User: What chemical problem does this site pose for an antibody Fv? The target is a bacterial protein annotated as containing a predicted pPIWI-associating nuclease group 2 domain.

Target: MDDKNRMLRRKIVVAVQATDYQDTQAWSDLDLLSTSTQIDTVETFENEIRFEGDQFQGPLTWYVVLRYGMNTDDPLETSESFPGTFHGRVVDSEPVIDDMTVDTSSFHGEIADHDASDF

Starting Fv: VH: QVQLVQSGAEVKKPGASVKVSCKASGYIFDWYSIHWVRQAPGQGLEWMGRINTSGGRTKYAPRLQDRVTMTRDTSTSTVYMELSSLRSEDTAVYYCARYRAAEGFDYWGQGTTVTVSS VL: DVVMTQSPLSLPVTLGQPASISCKSSQSLLRSNGNNYLHWFQQRPGQSPRRLIYKASNRASGVPDRFSGSGSGTDFTLKISRVEAEDVGVYYCMQSFHIPYTFGQGTRLEIK

Model: The site is polar and rich in aspartates, which give up water reluctantly unless offered hydrogen bonds or countercharges. Every structure and binding effect here is computed, not measured. Binder residues are marked heavy or light, and numbering runs sequentially along each chain. Each variant is compared with the best so far, the parent sequence.

User: Evaluate tyrosine in place of heavy Trp31, which lies against target Gln55, Gln57 and His87 and makes backbone hydrogen bonds to Gln25 and His87.

Model: It is predicted to fall far short of the parent sequence. No reliable bound structure emerges, but the smaller ring may cover this patch too poorly.

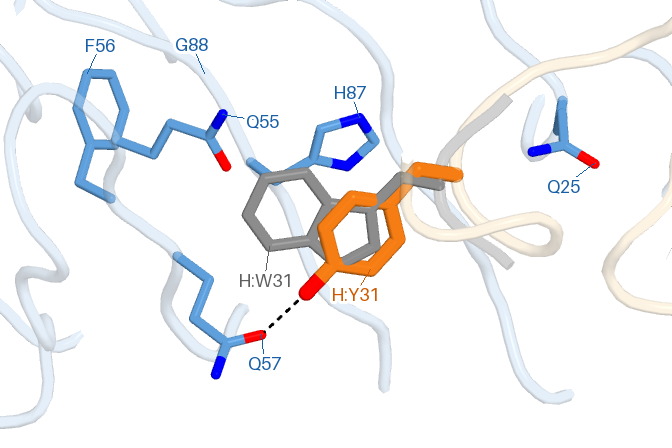
Tyrosine (orange, new) in place of heavy Trp31 (gray, old), with target Gln25, Gln55, Gln57 and His87 (blue). Dashes in these pictures mark polar contacts in a single prediction; the discussion ignores those that don't recur across predictions.

User: Heavy Tyr99 rests against target Asp23 and hydrogen-bonds to it. Does phenylalanine in its place help or harm?

Model: It harms predicted binding. Phenylalanine only grazes Asp23, and the lost hydroxyl bond is the likely cost.

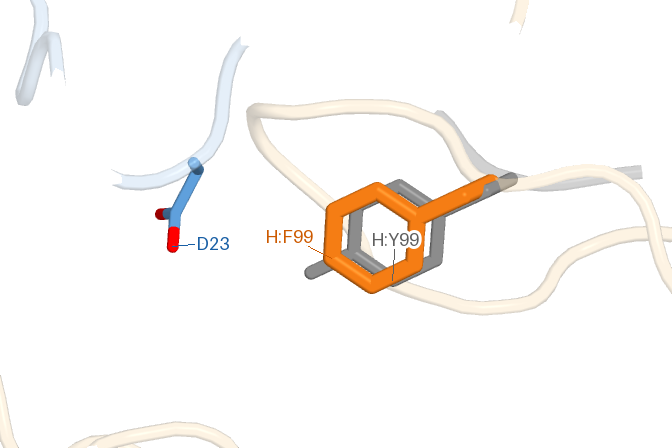
Phenylalanine in place of heavy Tyr99, with target Asp23.

User: Heavy Ala102 lightly brushes target Asp23, Val96, Ile97 and Asp98. Will serine in its place engage the target more strongly?

Model: Yes, more strongly in the model, and this becomes the parent sequence. Serine makes only glancing contact with target Arg89, Val96, Ile97 and Asp98, which leaves the gain unexplained.

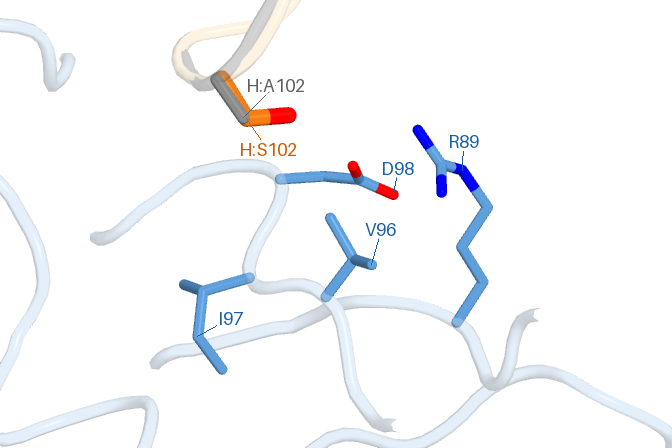
Serine in place of heavy Ala102, with target Arg89, Val96, Ile97 and Asp98.

User: Does binding survive serine in place of heavy Trp31, which still covers target Gln55, Gln57 and His87?

Model: No, it is predicted to weaken sharply, and the Fv cannot be placed reliably. Together with the tyrosine result, this suggests the patch needs tryptophan's broad ring system.

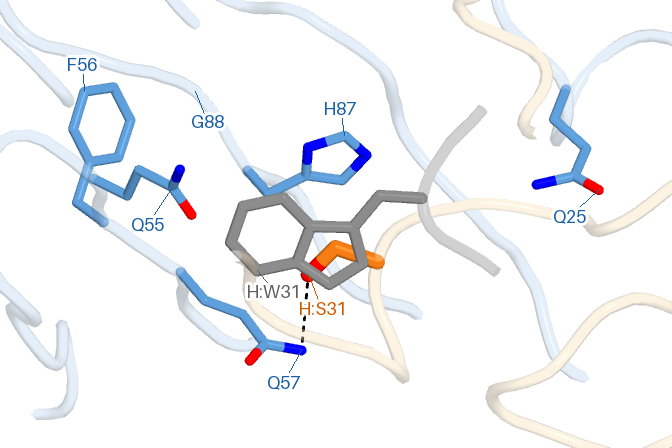
Serine in place of heavy Trp31, with target Gln55, Gln57 and His87.

User: Heavy Ser54 bonds to target Gln25 through its own backbone. Does aspartate in its place undermine the parent sequence?

Model: Yes, computed binding declines. The backbone bond stays and aspartate meets target Thr101, but another negative charge may be unwelcome on this acidic surface.

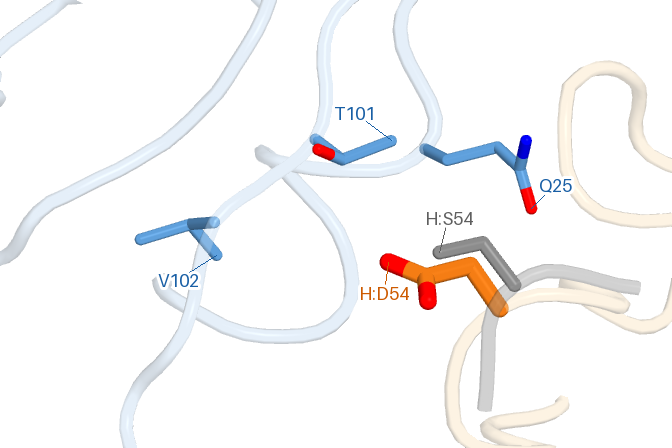
Aspartate in place of heavy Ser54, with target Gln25 and Thr101.

User: Evaluate tryptophan in place of heavy Arg100, which forms a salt bridge with target Asp98 and leans on Arg89 despite their like charges.

Model: It is expected to underperform badly, with no trustworthy model of the complex. Losing the salt bridge and adding rigid bulk probably outweigh any relief from repulsion.

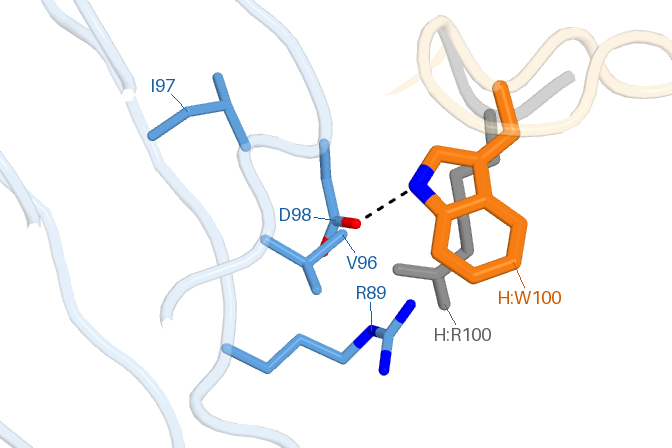
Tryptophan in place of heavy Arg100, with target Arg89 and Asp98.

User: Take arginine in place of heavy Asn52 together with histidine in place of light Tyr37. The asparagine bonds to target Ser28 and the Gln25 backbone, while the tyrosine bonds to target Asp20 and touches Asp23. Help or harm?

Model: Harm, by prediction. Arginine bonds to target Ser28 and the Thr24 backbone. Histidine bonds to target Asp23, and Asp20 gains other light-chain partners, but heavy Tyr99 loses its hold on Asp23. That loss may matter, though neither mutation can be blamed alone.

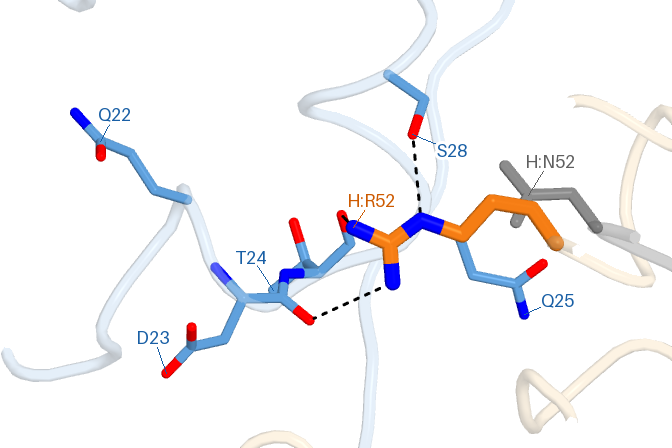
Arginine in place of heavy Asn52, with target Thr24, Gln25 and Ser28.

User: Will lysine in place of light Tyr37, beside those same target residues Asp20 and Asp23, give stronger engagement?

Model: Yes, modelled binding is stronger, and the lysine is carried forward. It forms salt bridges with both aspartates, which probably suits them better than a neutral hydroxyl. Light Arg31 gives up its bridge to target Asp20, while light Asn35 gains a bond to Asp20 and heavy Ser102 gains one to the target Ile97 backbone.

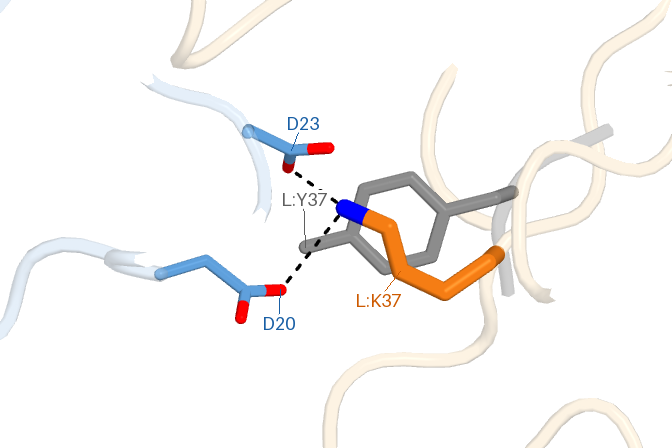
Lysine in place of light Tyr37, with target Asp20 and Asp23.

User: Does binding stay intact with arginine in place of light Lys37, which now bridges those aspartates?

Model: Yes, it is predicted to be about the same. Arginine makes the same bridges, suggesting that charge matters more than exact shape. The parent sequence keeps lysine.

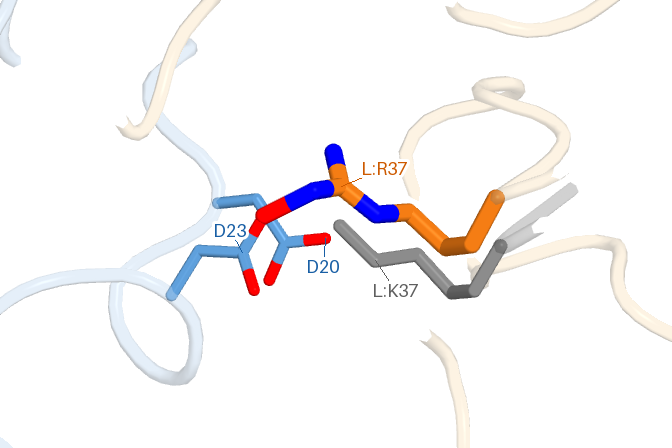
Arginine in place of light Lys37, with target Asp20 and Asp23.

User: Consider arginine in place of heavy Ser33 and threonine in place of heavy Ser54. Both serines contact target Gln25. Does the pair undermine the parent sequence?

Model: Yes, predicted binding suffers. Arginine bridges target Asp23 and Asp99, and threonine keeps the Gln25 backbone bond while touching Thr101. Elsewhere, heavy Ser102 switches from target Ile97 to Asp98, and light Arg31 replaces light Asn35 at target Asp20. The rearrangement may cost more than the new bridges return, but the two mutations' effects cannot be separated.

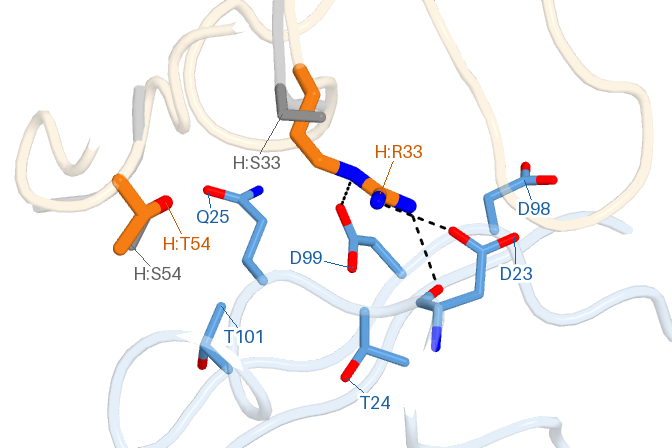
Arginine in place of heavy Ser33 and threonine in place of heavy Ser54, with target Asp23, Gln25, Asp99 and Thr101.

User: Evaluate arginine in place of heavy Ala101, which sits against target Asp23 and Thr24 and shares a backbone-to-backbone bond with Asp98.

Model: It is predicted to do far worse, and no dependable binding geometry emerges. Despite the nearby acids, there is probably too little room for arginine.

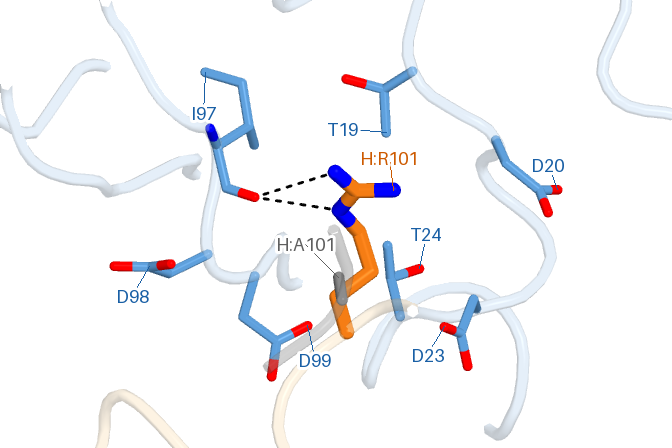
Arginine in place of heavy Ala101, with target Asp23, Thr24 and Asp98.

User: Heavy Glu103 forms a salt bridge with target Arg89. Does tyrosine in its place help or harm?

Model: It harms computed binding. Tyrosine settles against target Val96, while heavy Arg100 loses contact with target Arg89 and heavy Ser102 loses its bond to Ile97. The nonpolar contact apparently cannot replace the charge pair.

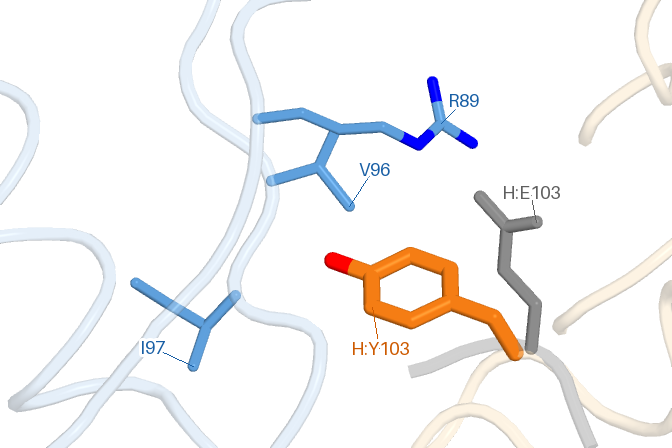
Tyrosine in place of heavy Glu103, with target Arg89, Val96 and Ile97.

User: Will lysine in place of heavy Arg57, plus glycine in place of heavy Ser102, strengthen engagement? The arginine bridges target Asp29 and lies along Ser28 and Leu32, and the serine bonds to the target Ile97 backbone.

Model: No, predicted binding is much weaker. Lysine touches target Asp29 without a salt bridge and bonds to Thr104, while the glycine backbone bonds to Asp23. The lost bridge and a looser loop could both contribute.

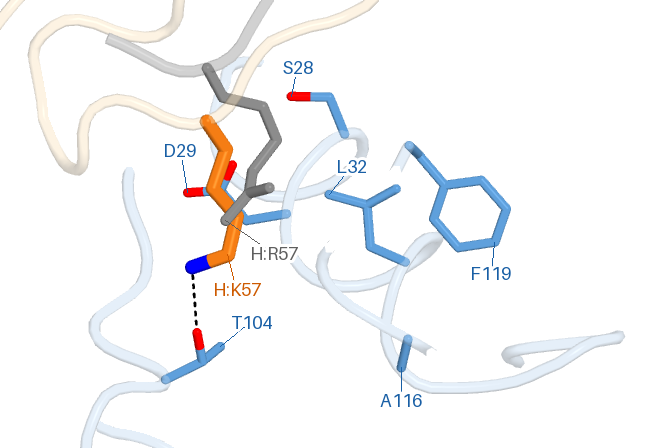
Lysine in place of heavy Arg57, with target Ser28, Asp29, Leu32 and Thr104.

User: Does binding survive phenylalanine in place of heavy Tyr32 and glutamate in place of light Asn35? The old residues hydrogen-bond to target Asp98 and Asp20, respectively.

Model: Yes, it is predicted to improve, and both mutations are kept. Phenylalanine stays against Asp98 without the bond, glutamate puts a like charge near Asp20, and heavy Ser102 loses its bond to target Ile97. Light Arg31 regains its Asp20 bridge, which may compensate, but the contacts do not clearly explain the gain or credit either mutation.

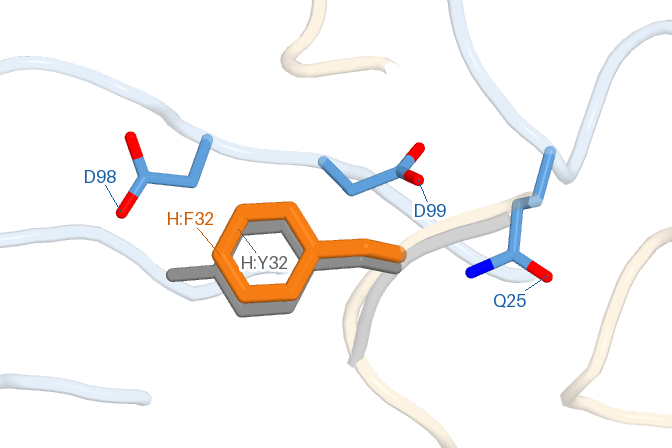
Phenylalanine in place of heavy Tyr32, with target Gln25, Asp98 and Asp99.

User: Which variant ranks highest overall?

Model: The one combining heavy Phe32 and Ser102 with light Glu35 and Lys37, which is predicted to bind far better than the starting Fv.

Its sequence: VH: QVQLVQSGAEVKKPGASVKVSCKASGYIFDWFSIHWVRQAPGQGLEWMGRINTSGGRTKYAPRLQDRVTMTRDTSTSTVYMELSSLRSEDTAVYYCARYRASEGFDYWGQGTTVTVSS VL: DVVMTQSPLSLPVTLGQPASISCKSSQSLLRSNGENKLHWFQQRPGQSPRRLIYKASNRASGVPDRFSGSGSGTDFTLKISRVEAEDVGVYYCMQSFHIPYTFGQGTRLEIK

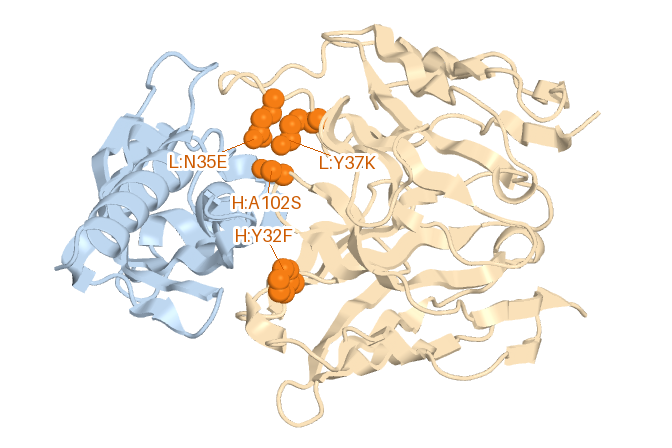
The final complex, with the target pale blue, the binder pale orange and side chains that differ from the start as orange spheres.

User: What does this target want from a binder?

Model: The predictions favor precisely placed countercharges: lysine or arginine at light 37 for target Asp20 and Asp23, heavy Arg100 for target Asp98, heavy Glu103 for target Arg89 and, less certainly, heavy Arg57 for target Asp29. They also favor the broad ring of heavy Trp31 over target Gln55, Gln57 and His87, the hydroxyl of heavy Tyr99 for target Asp23, a small residue at heavy 101 and serine at heavy 102. They argue against shrinking heavy 31, placing an acid at heavy 54, or adding arginine at small-residue positions merely because the target is acidic.